The target was an extradiol dioxygenase from Bacteroidota, possibly a single domain of it: MATNIPKQYNRIMPYLILKDARDFLRFMERVFDAQEQLIVPGENGGIMHGELRIGDDTVIMFAEASDQFTVMNAGLYIHVEDADTTYEKALQAGAKTVPGQEPSDKDYGRTCGVKDPFGNTWWITAVSQ

The starting binder was an antibody Fv: VH: QVQLQESGPGLVKPSETLSLTCTVSGFTHPITLDHWVRQAPGKGLEWLGVIFNEETPFYNTPFTSRLTISVDTSKNQFSLKLSSVTAADTAVYYCARTEVSEMKHWGQGTLVTVSS VL: EIVLTQSPDFQSVTPKEKVTITCRASQSVDDYLHWYQQKPDQSPKLLIKHASKLMSGIPSRFSGSGSGTDFTLTINSLEAEDAATYYCQQTFDMPLTFGQGTKLEIK

Folding the sequences together gives this model.
């Protein structure tokens, strides 16, 4: 049986609740070339509901943390074209290296780990050709 | 195609409640913003408010005490009620929807005249 | 509340001329600034989203630029059908707001 999934969405979509969600939007644009799909503004620079698209096949949802909806971050594994370039962009955008997880070669590709300023951990891998 | 159509009385007496309904037809997205916008004769566009995800309204500051936006999901409709109207509330009222990208879906507008 | 101020309020223009309309925001709206066209007795029509992204089906003579507080809508070679009122709108922060409008008329 086929599940009816809206064209714009995925079967599973992370929903992150973060302090400084508008800065998270900029981080995702700079580091992962994310594109806005929907941004519902709140007051005072907040985002009530945000949707970011990465490539043709991934949507991440997010919102500004509040008293009613406290912070919900994640550990996320992402495939990229160039792990070193993505790593450098992440550091320039305020991420910090997970100790011992500088870019390194593995059998399956080149990988690194960073923690973003919002409390999410990203494992970044470029798979070998 | 998403289509929006306003309906309701074209004449409302001062001090009464203006009530309009927007009927939505065609393909719809599961997460939407449903807006009301008005335009007084010869004037510009004025955003009145929105309801997000059929639950969460936000009203423009001058209207917070008089405006209610609500949804009837069983009829694919959302509604506007504006209480205590005066001649200053005479306008063309538009409903509009943001689905995926921008507020690009608009009804054709309905003139509401507030007069004795 | 973010106030959007358009210039000019009104302009009488000749076909084939270049027309420039500005919108100034009272505080930064990043690129969450959109342009609408409204012809008499019609609903507003979204022309340009996010300052510079032309909507599908809108003629390439329309373009937009700017970010932050200063934005410009340009009609590169005006056609008679472009006689309308143009509005900027910000969606950076609630409440959403429109500029006061710029009316273009053909000489």

The site centered on target strand residues E36 to P41, the following loop from G42 to G45, and M48 and H49. It also took in R22 and R26 on a helix and the loop from P6 to Y9. Below, binder residues are marked HC (heavy chain) or LC (light chain), unmarked residues are the target's, and numbering is sequential along each chain. All structures were modeled, and the effects on binding were estimated from them without experimental testing. Each variant was built from and compared with the best design so far, the incumbent.

The first variant combined HC P30->V in CDR-H1 with LC Y32->D in CDR-L1. The proline had rested against P6 and Y9, while the tyrosine had touched I39 and hydrogen-bonded to E36. Computed binding went down sharply, and the starting design remained the incumbent. The valine touched Q8, and the aspartate formed a salt bridge with R22 but sat close to E36. Trading a hydrogen bond for charge repulsion probably hurt, although the two edits were not separated.

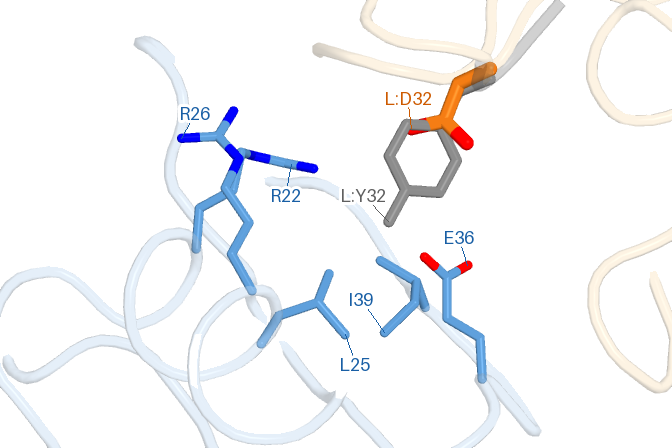
LC Y32->D is shown with R22, E36 and I39, with the old side chain gray, the new one orange and target residues blue. The close-ups each come from a single predicted structure, whose polar contacts are dashed; some don't hold up in repeat predictions, and the text doesn't count them.

HC P30->A changed the same proline alone, removing the ring that met P6 and Y9. Computed binding held steady, so the edit was not kept. The alanine contacted Q8 and Y9, and new hydrogen bonds joined the HC I31 backbone to Y9 and LC H50 to E36. The loop apparently could settle against the target without proline's rigidity.

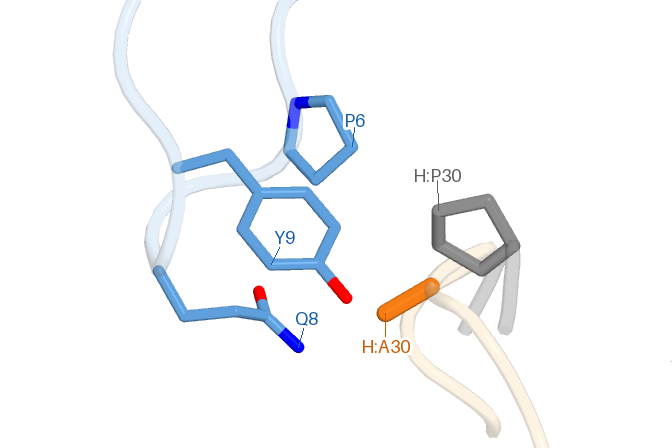
HC P30->A is shown beside P6, Q8 and Y9.

In CDR-L3, LC F92->V replaced a phenylalanine that lay against R22 and hydrogen-bonded to it through the backbone. This sent computed binding down, and the incumbent stood. The backbone bond survived, but the side-chain packing disappeared, suggesting that valine was too short to reach along the arginine.

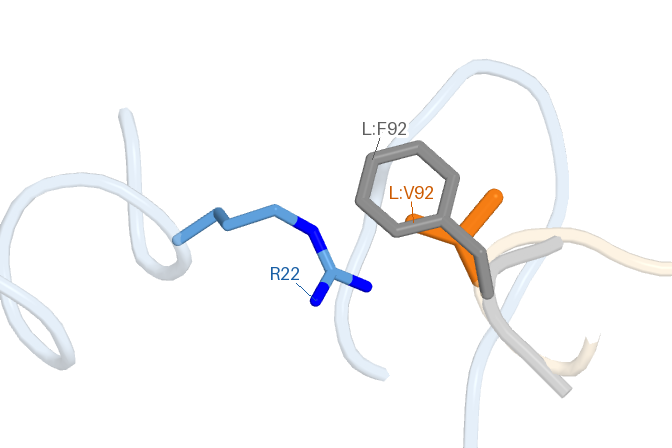
LC F92->V is shown next to R22.

LC F92->E put an acid in place of that same ring against R22. Computed binding went up, and this variant became the incumbent. Glutamate preserved both the packing and the backbone bond while adding a salt bridge to R22, a plausible source of the gain. Elsewhere, HC F27 picked up contact with Q8, HC I31 with L38 and HC V100 with E36.

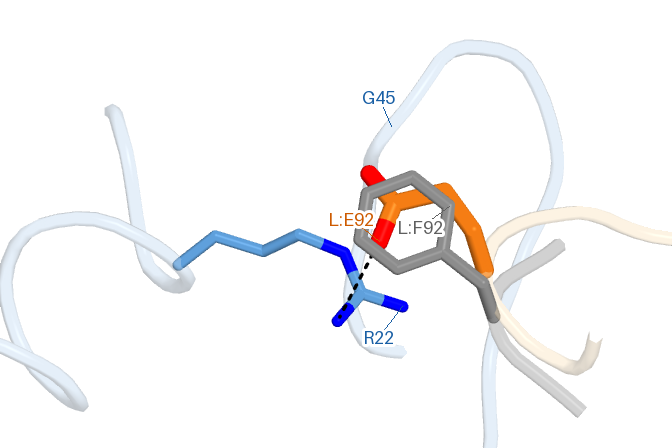
LC F92->E is shown with R22 and G45.

The next variant paired HC F52->V in CDR-H2 with LC Y32->F. The HC phenylalanine had covered V40, M48 and H49, and the LC tyrosine had touched and hydrogen-bonded to E36. Computed binding dropped steeply, and neither edit was retained. The complex could not be modeled reliably, leaving the new contacts unknown. Losing a broad hydrophobic ring, a hydrogen-bonding hydroxyl or both could have been responsible.

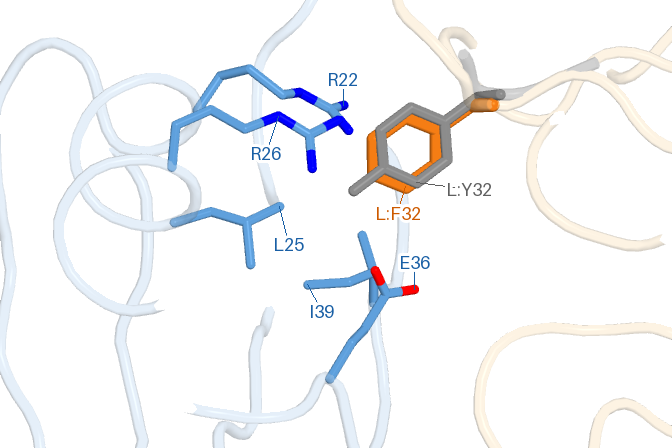
LC Y32->F is shown near R22, E36 and I39.

HC S101->R in CDR-H3 came together with LC T91->V in CDR-L3. The serine had only grazed E36 and I39, as the threonine had P41. Down went computed binding, and the pair was set aside. The arginine lay against E36 and I39 and formed a salt bridge with E36, while the valine remained marginal. LC Y32 lost its packing on E36, so the bulky arginine may have displaced a useful neighbor, though a cost from the valine could not be excluded.

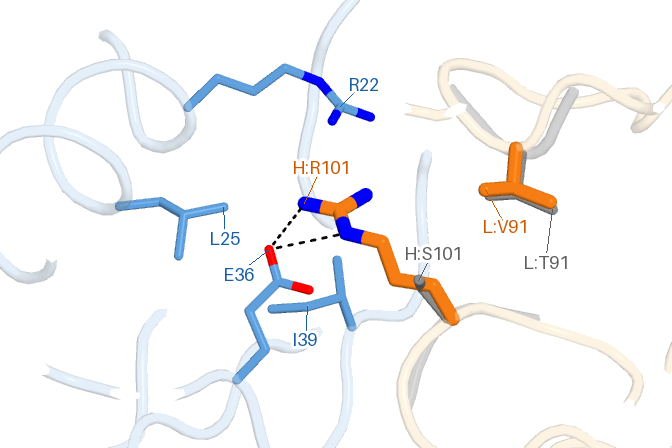
HC S101->R and LC T91->V are shown with R22, L25, E36 and I39.

HC V100->G removed a CDR-H3 side chain that touched E36 and Q37, at a position whose backbone already hydrogen-bonded to that of I39. Computed binding rose, giving a new incumbent that also carried LC E92. The glycine bonded to the backbones of both Q37 and I39, probably because it let the loop fit more closely along the target strand. HC T98 now met L38 and HC S101 hydrogen-bonded to E36, while HC I31 left L38 and HC F58 shifted from E43 to M48.

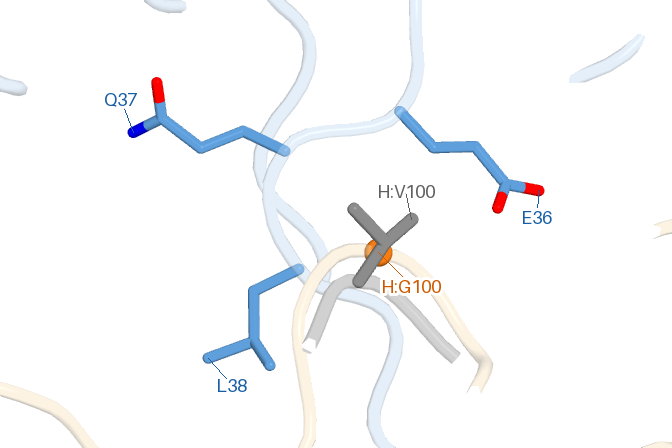
HC V100->G is shown alongside E36, Q37 and L38.

LC D93->A trimmed a CDR-L3 aspartate that had contacted E43 and N44 and hydrogen-bonded to the backbone of N44 and G45. There was no clear change in computed binding, and the incumbent stayed. The alanine merely brushed the loop. The aspartate's bonds may have been offset by the cost of holding a charge partly out of water near E43.

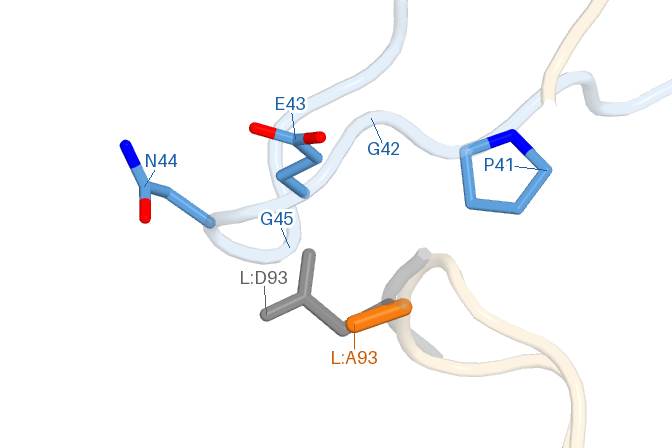
LC D93->A is shown with target residues P41 to G45.

LC E92->F and LC D93->N were then made together, exchanging the glutamate that paired with R22 and the aspartate that bonded to N44 and G45. Computed binding went up, and both edits joined HC G100 in the incumbent. The restored phenylalanine lay against R22 and G45 and kept its backbone bond to R22, while the asparagine bonded to the G45 backbone. Less negative charge near E43 may have helped. Glutamate had beaten phenylalanine in an earlier background, so the preference might have depended on neighboring residues, and neither edit could be credited alone.

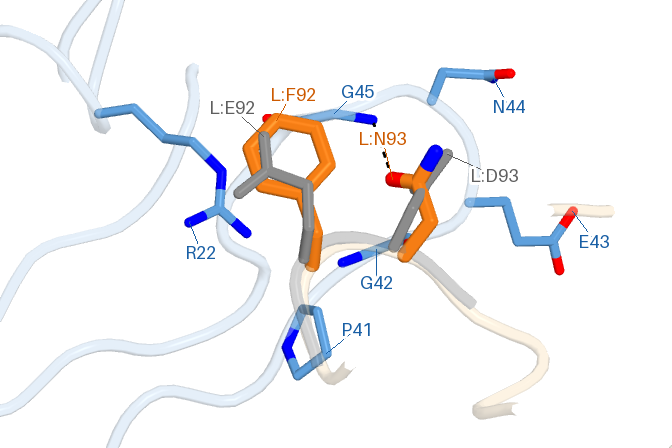
LC E92->F and LC D93->N are shown with R22 and P41 to G45.

Another variant joined HC H29->A in CDR-H1 to LC L96->I in CDR-L3. The histidine had touched and hydrogen-bonded to Q8, whereas the leucine had scarcely reached P41. Computed binding stayed level, and the edits were not carried forward. The alanine made only glancing contact with Q8, and the isoleucine had no consistent partner, suggesting that neither original contact contributed much.

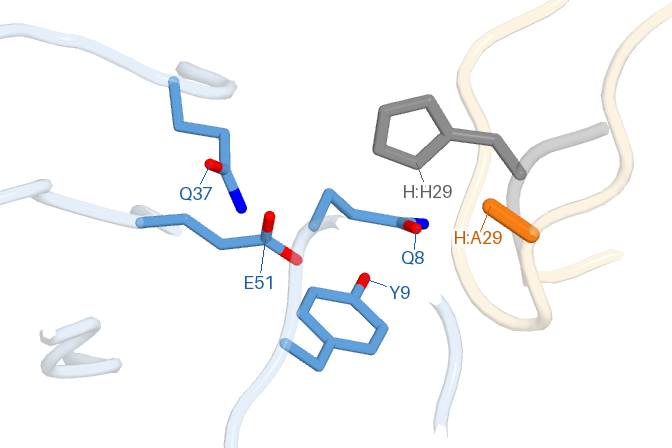
HC H29->A is shown near Q8, Y9, Q37 and E51.

HC E99->Y in CDR-H3 was tried with LC N93->P. The glutamate had lightly touched Q37, and the asparagine had bonded to the G45 backbone. A large fall in computed binding left the incumbent in place. No dependable bound arrangement emerged, so contacts could not explain the result. Proline might have distorted CDR-L3, or tyrosine might have crowded CDR-H3.

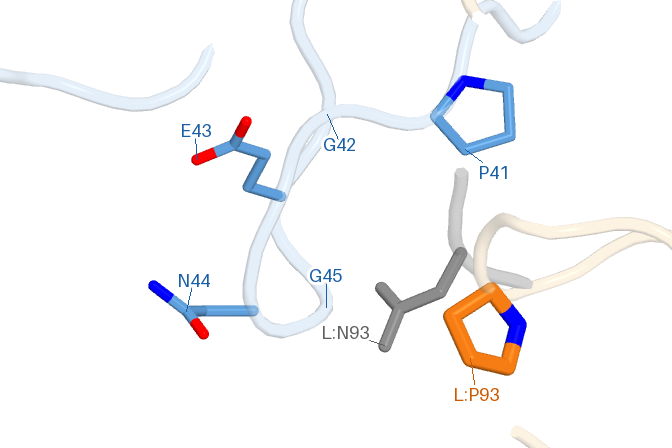
LC N93->P is shown beside P41 to G45.

On its own, LC N93->A removed the amide that bonded to G45. Computed binding was essentially unchanged, and the incumbent kept its asparagine. The alanine skimmed the target loop, while LC Y32 gained contact with R22. The side-chain bond to G45 thus appeared dispensable, making its loss an unlikely explanation for the preceding variant.

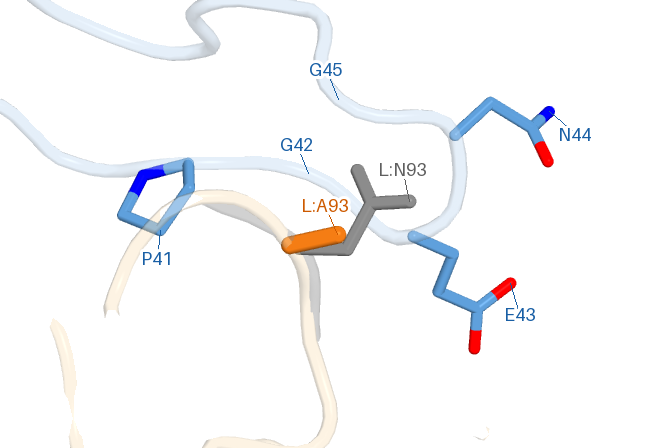
LC N93->A is shown beside P41 to G45.

HC L33->W enlarged a CDR-H1 leucine that sat against V40. Computed binding went far down, and the leucine was retained. Tryptophan reached both V40 and P41, and contacts appeared elsewhere with Y9, I39 and E43. However, HC T98 lost L38, HC G100 lost its backbone bond to Q37, and HC S101 lost its bond to E36. The large ring probably pried CDR-H3 away from the strand.

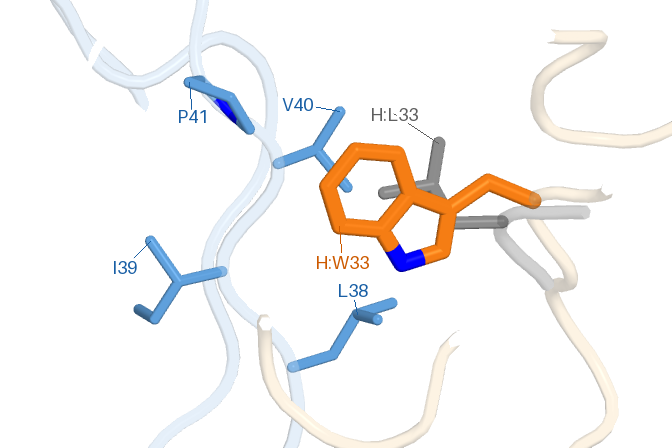
HC L33->W is shown against L38, I39, V40 and P41.

HC H29->Q and LC F92->L replaced the histidine bonded to Q8 and the phenylalanine lying against R22 and G45. Computed binding hardly moved, so the incumbent remained. The glutamine found no stable contact, and the leucine touched R22 without the backbone bond. HC F27 left Q8, while LC Y32 traded packing on E36 for packing and a hydrogen bond with R22, which may have compensated for the losses.

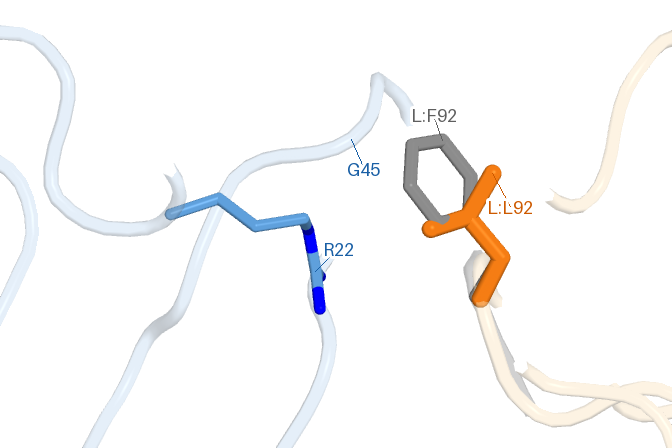
LC F92->L is shown with R22 and G45.

LC D31->W exchanged a CDR-L1 aspartate that formed a salt bridge with R26. Computed binding went down, and the edit was dropped. The tryptophan made no lasting target contact, and LC M94 lost its contact with E43. A useful charge pair had apparently been given up with no hydrophobic packing in return.

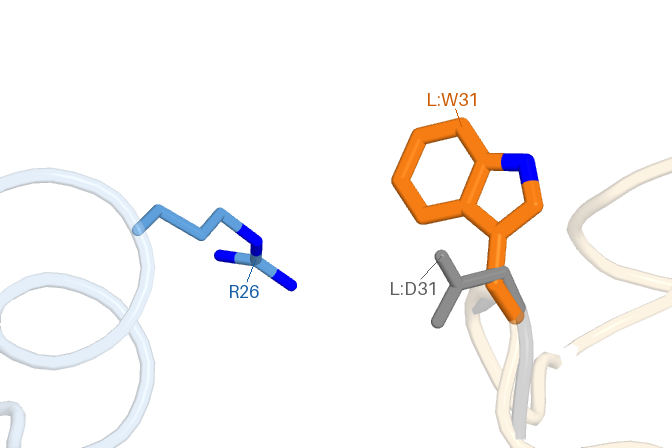
LC D31->W is shown next to R26.

The best design was the incumbent formed by LC E92->F and LC D93->N. With LC position 92 back at phenylalanine, it differed from the start only by HC V100->G and LC D93->N. Its computed binding was far above that of the starting design, and its interface was predicted with confidence.

Its sequence was: VH: QVQLQESGPGLVKPSETLSLTCTVSGFTHPITLDHWVRQAPGKGLEWLGVIFNEETPFYNTPFTSRLTISVDTSKNQFSLKLSSVTAADTAVYYCARTEGSEMKHWGQGTLVTVSS VL: EIVLTQSPDFQSVTPKEKVTITCRASQSVDDYLHWYQQKPDQSPKLLIKHASKLMSGIPSRFSGSGSGTDFTLTINSLEAEDAATYYCQQTFNMPLTFGQGTKLEIK

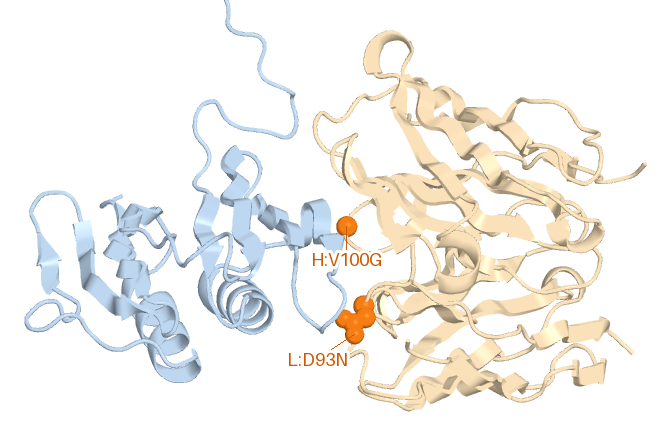
The final complex is shown with the target pale blue, the binder pale orange and the side chains that differ from the start as orange spheres.

Overall, the predictions favored a binder whose CDR-H3 lay close along the target strand, with glycine at HC 100 bonding to the backbones of Q37 and I39 and a small polar serine at HC 101 meeting E36. They favored a moderately sized leucine at HC 33 against V40 and an acid at LC 31 that, along with LC D30, faced R26. The best design also kept aromatic HC F52 over V40, M48 and H49, and the LC Y32 hydrogen bond to E36, although those positions were changed only in paired edits.

In CDR-L3, the models preferred a side chain at LC 92 long enough to lie against R22, as phenylalanine, glutamate and leucine did. Neutral asparagine or alanine served about equally at LC 93, and HC 29 and HC 30 appeared tolerant of the right-sized replacements, such as alanine. The predictions argued against tryptophan at HC 33 or LC 31 and valine at LC 92. With less certainty, because other edits accompanied them, they also disfavored an acid at LC 32 beside E36, arginine at HC 101 and proline at LC 93.